Side-chain recognition between a minibinder and ribosomal RNA small subunit methyltransferase D

A protein surface built largely from strands and loops poses a mixed chemical problem: a partner must cover its nonpolar side chains while compensating any backbone groups it strips of water. This site, on ribosomal RNA small subunit methyltransferase D from Acidobacteriota, presented that problem to a helical minibinder of 63 residues.

The target sequence, possibly a single domain of the protein: MRIIAGRLKGRRLQQPPPGDLAIRPTSDRAREALFSILEARPRGAFVDLFAGTGAVGLEAWSRGFGPVICVERDPKAFALIQSNAQGTEVQALRADVRRLRKDAFGGVAVLFGDPPYAEAAASLEAVAPNLDAWMDPEGLLVWESAERGELPALPGWECFDQRRYGAACFHFCRRR

The starting binder: MTREERRFAFLRRQYGEITPADQAEYRRLLAEFEKGGEPSEEFKRELRALSFKVFVKDYNRRQ

Structure prediction before any mutation:
């Protein structure tokens, strides 16, 4: 897996050994499509809540987003993020997303989440009470689910677009 | 409180726990903020970056 564009273009990312970690990597196609959609957005703070190896966060930093935080609860995946982020300003936060509090972030321009598909709705429900505190008023929430997944209602937020890329469905939400 | 004021309050609480380089950056940003006026986008970006950096280091240290 390689960074597609920006100041890290062509950087190879370390991956876990097959079967060692239950990390679902975002495909190169899905990552390229995501950042094509984000191309017109202001380059502000970017938070990836289920970062895995850090691919999405590193792509964001490469394309000029900052500060960038990659959240990961698994210690082996966390170590991979730190290794992959060497020479960058991308930061790894070792945390369970469900335990983060309202004061964890503020002024986030893009909040991205691609939890395990079985947890997509529950994870978003856990995060939802924090969104008003975490997000910039013009900030974008991007949440991945399985192809036919539906998101729970997000009071105060409008999910205005959905895009499919293989088995993934990205939901794009903004403050009403 | 404004977002900038909340970030400075957080950073002030962390001051004794952060590196000398981050302390120096805090002092530079605070001095600029105390001059008054509308913060530039560059200032907002720098303050946000320092605040996130310090938060992440503090959070990870407590794990």
């Amino acid at each position: 897996m390689r960074i597609i564009a920006g100041r890290l273009k062509g950087r190879r990312l370390q991956q876990p050994p097959p079967g060692d970690l239950a990390i679902r990597p975002t495909s190169d196609r899905a990552r390229e499509a995501l950042f094509s959609i984000l191309e017109a957005r202001p380059r502000g703070a970017f938070v990836d809540l289920f970062a895995g190896t850090g691919a999405v966060g590193l792509e964001a930093w490469s394309r000029g987003f900052g500060p960038v935080i990659c959240v990961e609860r698994d210690p082996k995946a966390f170590a991979l993020i730190q290794s992959n982020a060497q020479g960058t300003e991308v930061q790894a936060l070792r945390a369970d997303v469900r335990r983060l509090r309202k004061d964890a972030f503020g002024g986030v321009a893009v909040l991205f989440g691609d939890p395990p598909y079985a947890e997509a709705a529950a994870s978003l429900e856990a995060v939802a009470p924090n969104l008003d505190a975490w997000m910039d008023p013009e900030g974008l929430l991007v949440w991945e689910s399985a192809e036919r997944g539906e998101l729970p209602a997000l009071p105060g937020w409008e999910c205005f677009d959905q895009r499919r890329y293989g088995a993934a469905c990205f939901h794009f939400c903004r403050r009403r | 409180m404004t977002r900038e004021e909340r970030r400075f309050a957080f950073l002030r609480r962390q001051y004794g726990e952060i590196t000398p380089a981050d302390q120096a950056e805090y002092r530079r940003l605070l001095a600029e903020f105390e001059k008054g006026g509308e913060p530039s986008e560059e200032f907002k970006r720098e303050l946000r970056a320092l605040s996130f950096k310090v938060f992440v280091k503090d959070y990870n240290r407590r794990q």

All structures and binding effects described here were computed, and would need to be confirmed by experiment. Each mutant was made from and compared with the current lead, initially the starting binder.

1. The first mutation was F to W at position 52, in the binder's third helix, where phenylalanine lay against target A45, P67, I69, F105 and G106. Predicted affinity rose, and the mutant became the current lead. Tryptophan gave up G106 but reached target V47 and V108, suggesting that its larger ring covered the nonpolar patch more fully. Binder R48 also gained a hydrogen bond to the target G106 backbone, while binder N60 lost contact with target L93.

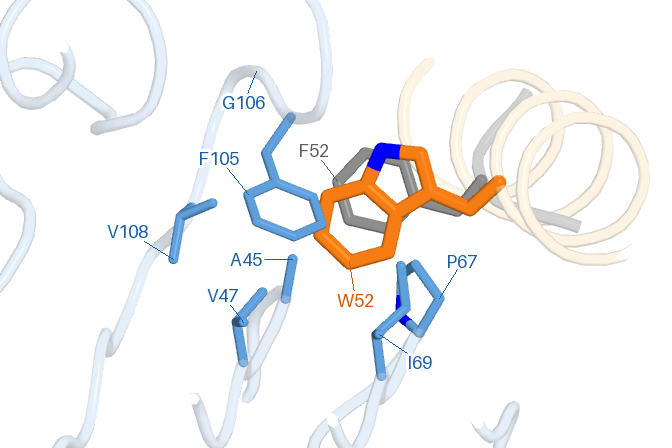
F to W at position 52, with the old side chain gray, the new one orange, and target A45, V47, P67, I69, F105, G106 and V108 blue. Each close-up shows one of several predicted models, with close polar atoms joined by dashes; a bond that most other predictions lack is treated as absent in the text.

2. Further along that helix, N60 touched target F78 and hydrogen-bonded to the backbone of target A92 and R94. With N to L at position 60, the design was far less likely to bind, by the model. It could not be placed reliably on the target, probably because leucine, although similar in size, has no side-chain donor or acceptor.

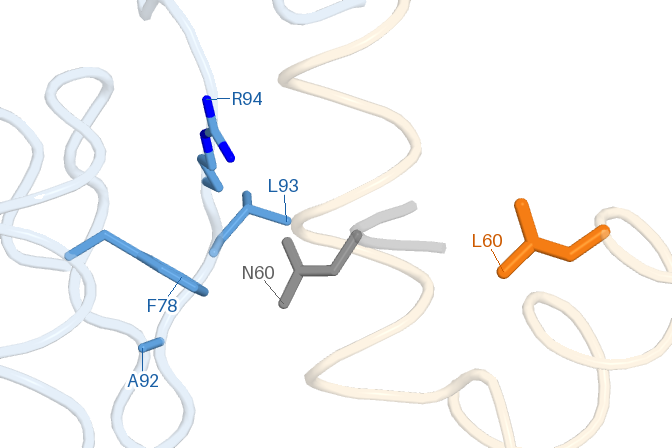
N to L at position 60, overlaid on the earlier design's pose, with target F78, A92, L93 and R94.

3. The mutation W to L at position 52 replaced the ring that covered target A45, V47, P67, I69, F105 and V108. The modelled interface deteriorated. Leucine kept only F105, and binder R48 lost both its contact with target P67 and its bond to G106. A smaller aliphatic group apparently could not span the patch.

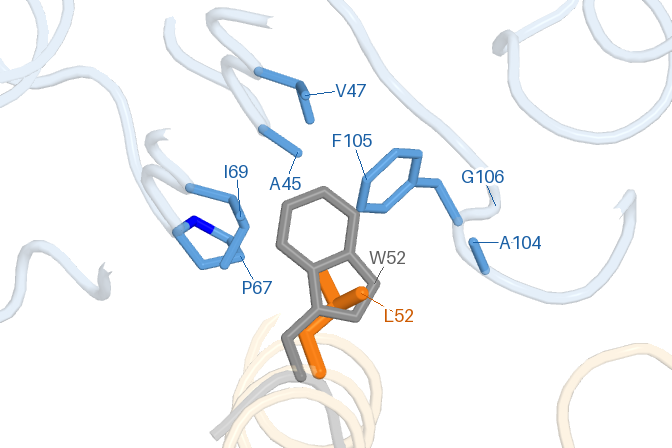
W to L at position 52, among target residues including V47, P67, I69 and F105.

4. Binder A49, in the third helix, rested against target P67. Changing A to R at position 49 was predicted to be harmless but brought no clear gain, so alanine stayed. Arginine touched the same proline and nothing more, which suggested room for a long side chain but no use for its reach.

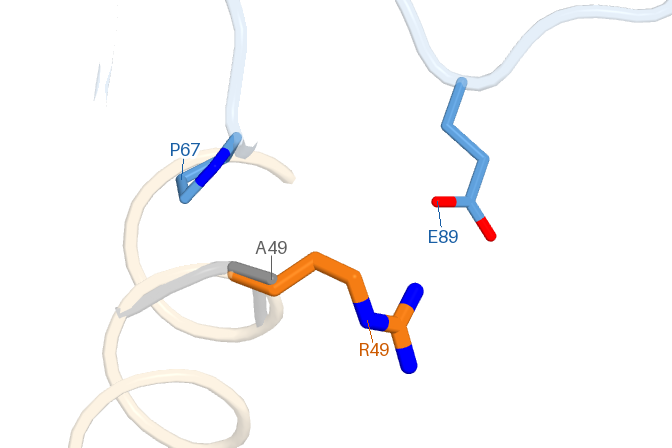
A to R at position 49, with target P67 and E89.

5. The mutation N to Q at position 60 added a methylene to the side chain that met target F78 and the backbone of A92 and R94. Predicted affinity fell sharply, and no dependable binding geometry emerged. Since glutamine retains the amide, the likely difficulty was presenting it at the distance and angle the backbone required.

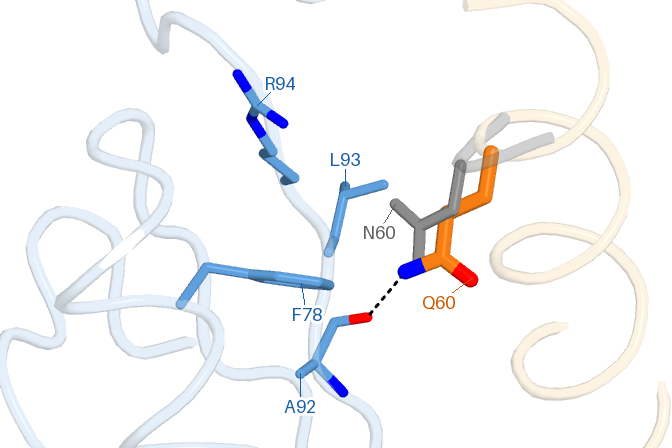
N to Q at position 60, with target F78, A92, L93 and R94.

6. At the binder's C terminus, where glutamine only grazed target R94, the next mutation was Q to W at position 63. It was computed to be unfavorable. Tryptophan nevertheless lay against R94 and hydrogen-bonded to its backbone, so the contacts did not explain the result.

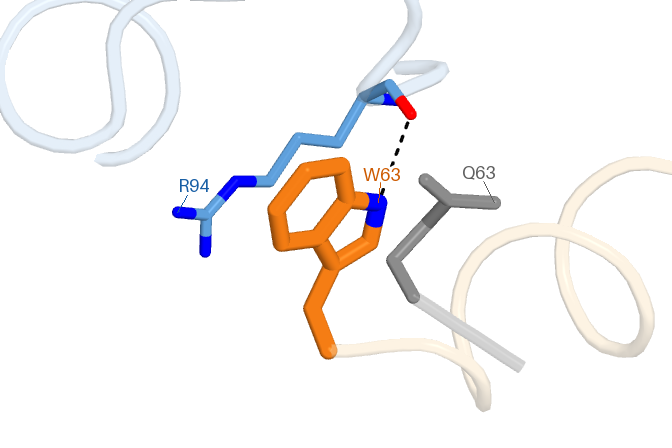
Q to W at position 63, with target R94.

7. With W to V at position 52, a short branched side chain replaced the indole spanning target A45, V47, P67, I69, F105 and V108. The modelled interface deteriorated severely. Valine reached only P67 and I69. Binder R7 also lost its hydrogen bond to target G106, while binder R48 and A49 parted from target G107 and P67, respectively. Poor coverage was the probable cause, perhaps compounded by valine's low helix propensity.

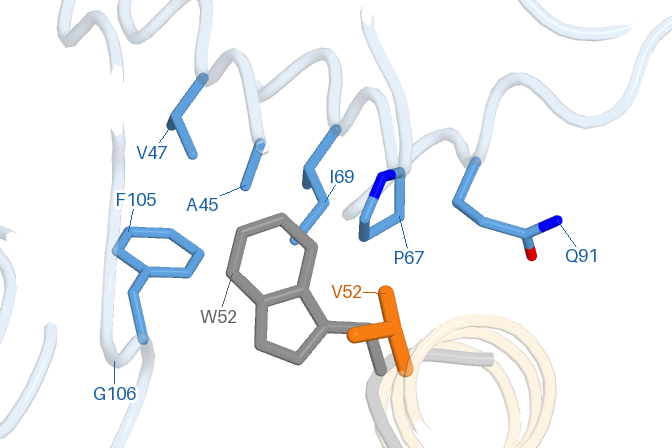
W to V at position 52, among target residues including A45, P67, I69 and F105.

8. The mutation A to E at position 49 put a carboxylate where alanine touched target P67. Predicted affinity fell. Glutamate kept that contact, but the neighboring binder R48 lost its own hold on P67 and its bond to target G106. Because arginine had been tolerated here, charge seemed a likelier cause than size; the acid may have drawn R48 aside.

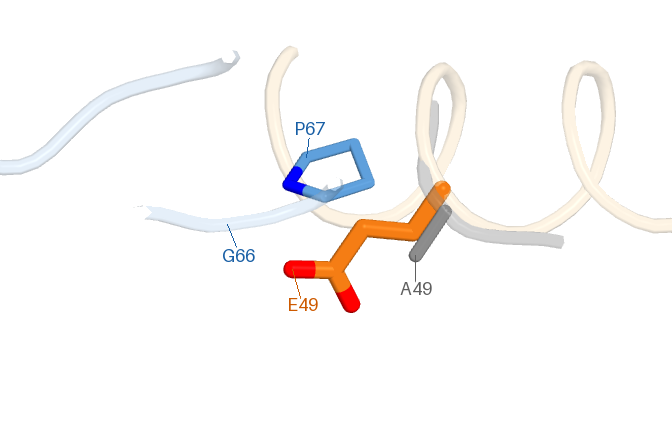
A to E at position 49, with target G66 and P67.

9. Binder R48, in the third helix, lay along target P67 and G107 and hydrogen-bonded to the G106 backbone. Changing R to S at position 48 was predicted to be very harmful. The model found no convincing bound arrangement, plausibly because serine was too short to supply either the packing or the bond.

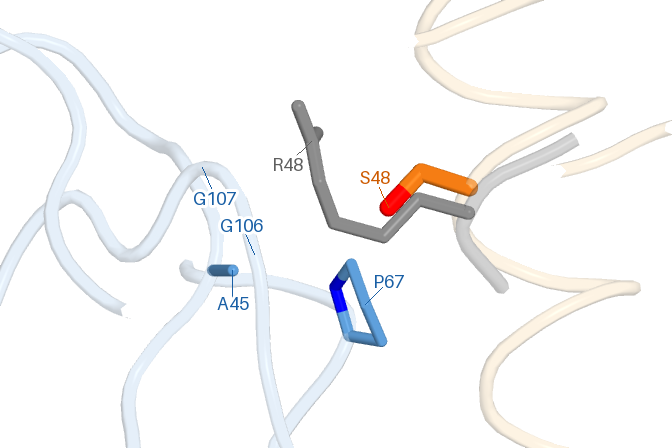
R to S at position 48, with target A45, P67, G106 and G107.

10. In the mutant with N to V at position 60, a branched hydrocarbon replaced the amide that touched target F78 and bonded to the A92 and R94 backbone. This was computed to be strongly unfavorable, and the binder's placement was uncertain. Together with leucine and glutamine, valine pointed to a need for both hydrogen bonding and a precise length.

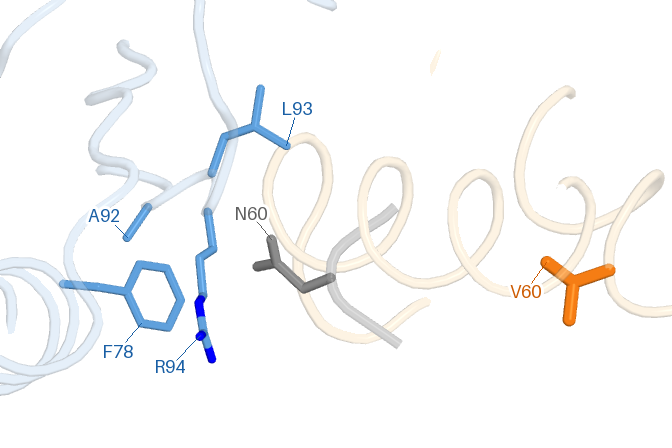
N to V at position 60, overlaid on the earlier design's pose, with target F78, A92, L93 and R94.

11. In the binder's first helix, R to E at position 3 reversed the charge of a residue resting on target G106. The mutant was more likely to bind, by the model, and became the current lead, retaining W52. Glutamate only brushed G106, so direct contacts did not account for the gain. Less positive charge near a site bearing several arginines may have helped.

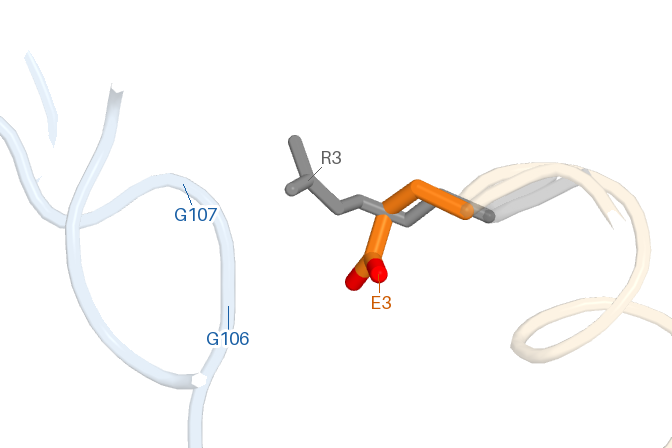
R to E at position 3, with target G106 and G107.

12. One helical turn away, binder R7 hydrogen-bonded to the backbone of target G106. On changing R to E at position 7, predicted affinity rose, and E7 joined E3 and W52 in the current lead. Glutamate made no lasting contact with the target. The old bond was apparently dispensable, and the benefit may have come from longer-range electrostatics or from charge balance within the binder.

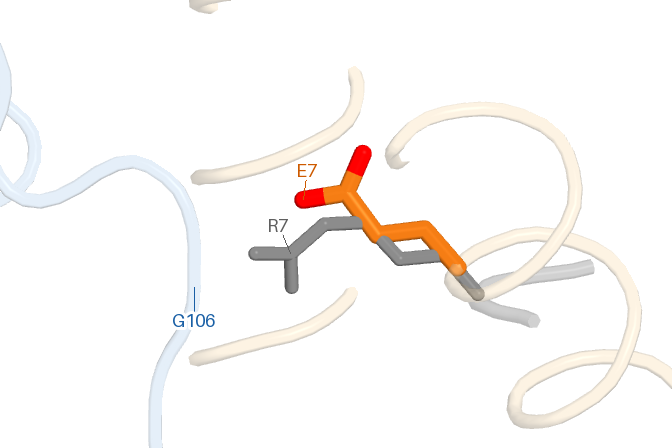
R to E at position 7, with target G106.

13. The mutation W to F at position 52 restored the starting residue in this more acidic background, where tryptophan still covered target A45, V47, P67, I69, F105 and V108. Predicted affinity was essentially unchanged, and W52 was kept. Phenylalanine lost V47 and V108, while binder R48 gained a hydrogen bond to the target G107 backbone, possibly in compensation. Tryptophan's earlier advantage thus seemed to depend on context.

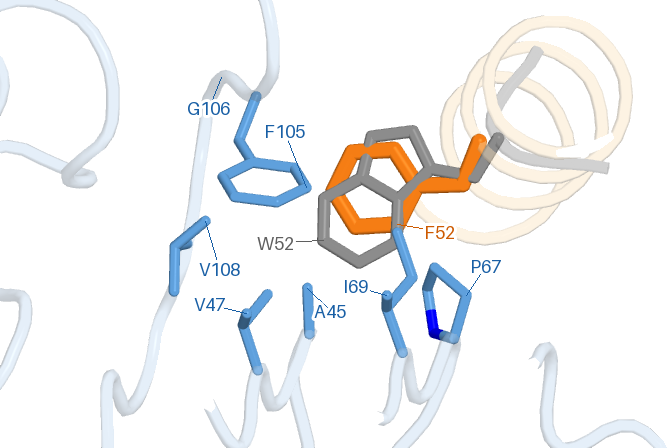
W to F at position 52, among target residues including V47, I69, F105 and V108.

14. With R to Y at position 48, a phenol replaced the side chain that met target P67 and G107 and bonded to G106. By the model, binding became much less likely, and no reliable pose was obtained. As both small serine and bulky tyrosine fared badly, this loop region probably called for arginine's flexible reach and hydrogen-donating guanidinium group.

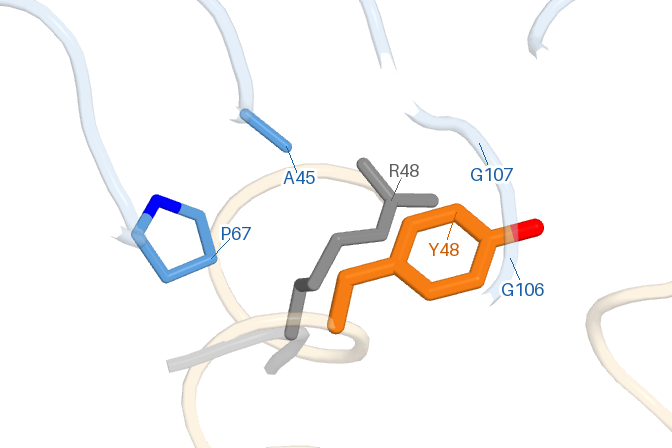
R to Y at position 48, with target A45, P67, G106 and G107.

15. Binder K53, in the third helix, leaned on target Q91. The mutation K to Q at position 53 was computed to be roughly neutral, and lysine remained. Glutamine made the same contact, suggesting that it did not depend on a positive charge.

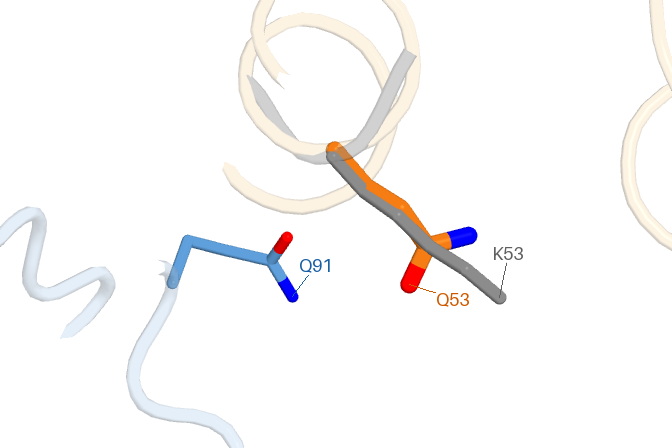
K to Q at position 53, with target Q91.

16. In the binder's second helix, E to R at position 34 reversed a charge that had no persistent contact with the target. Predicted affinity held about level, and the mutation was not carried forward. Arginine likewise found no steady partner, presumably lying too far from the interface to matter.

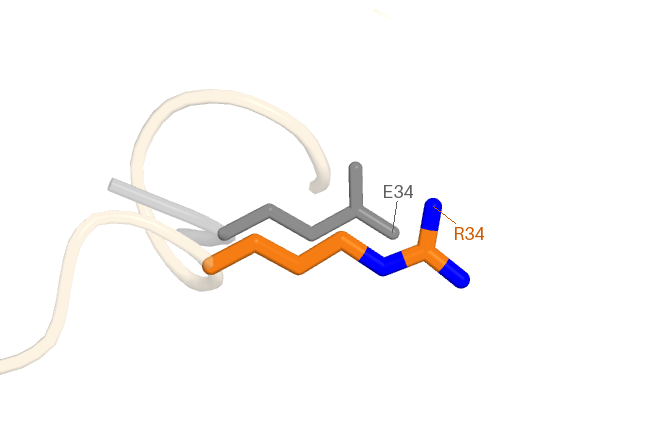
E to R at position 34, with no target residue near enough to be drawn.

The best design overall was mutant 12, which combined R to E at position 3, R to E at position 7 and F to W at position 52. Its predicted affinity was far above that of the starting binder, and its interface was modelled with confidence.

Its sequence: MTEEEREFAFLRRQYGEITPADQAEYRRLLAEFEKGGEPSEEFKRELRALSWKVFVKDYNRRQ

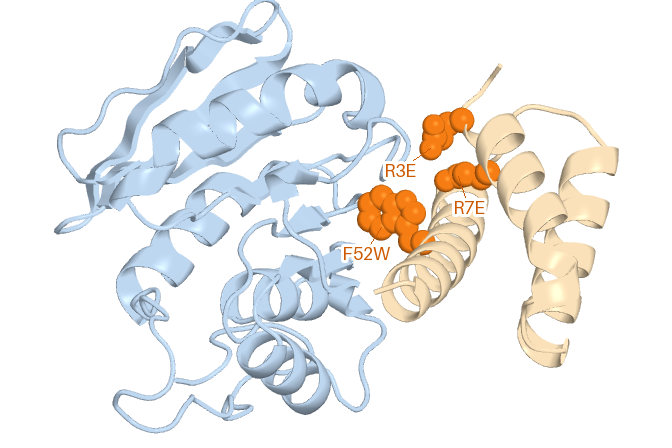
The whole final complex, with the target pale blue, the binder pale orange, and side chains that differ from the start as orange spheres.

The predictions favored an interface carried by the binder's third helix, with arginine at position 48 to reach the target G106 backbone, an aromatic ring at 52 to cover the patch around target P67, I69 and F105, and asparagine at 60 to pair with the backbone of target A92 and R94. Binder F55, V56 and Y59 added nonpolar packing around target L93, and binder R45 bonded to the backbone of target R43 and G64 despite the nearby positive charge of target R7, although none of these binder positions was varied.

In the first helix, the predictions preferred glutamate to arginine at positions 3 and 7. They were indifferent to arginine at 34 or 49 and to glutamine at 53. They argued against glutamate at 49, tryptophan at 63 and leucine at 52, and most strongly against valine at 52 and every replacement tried for the backbone-binding side chains of binder R48 and N60.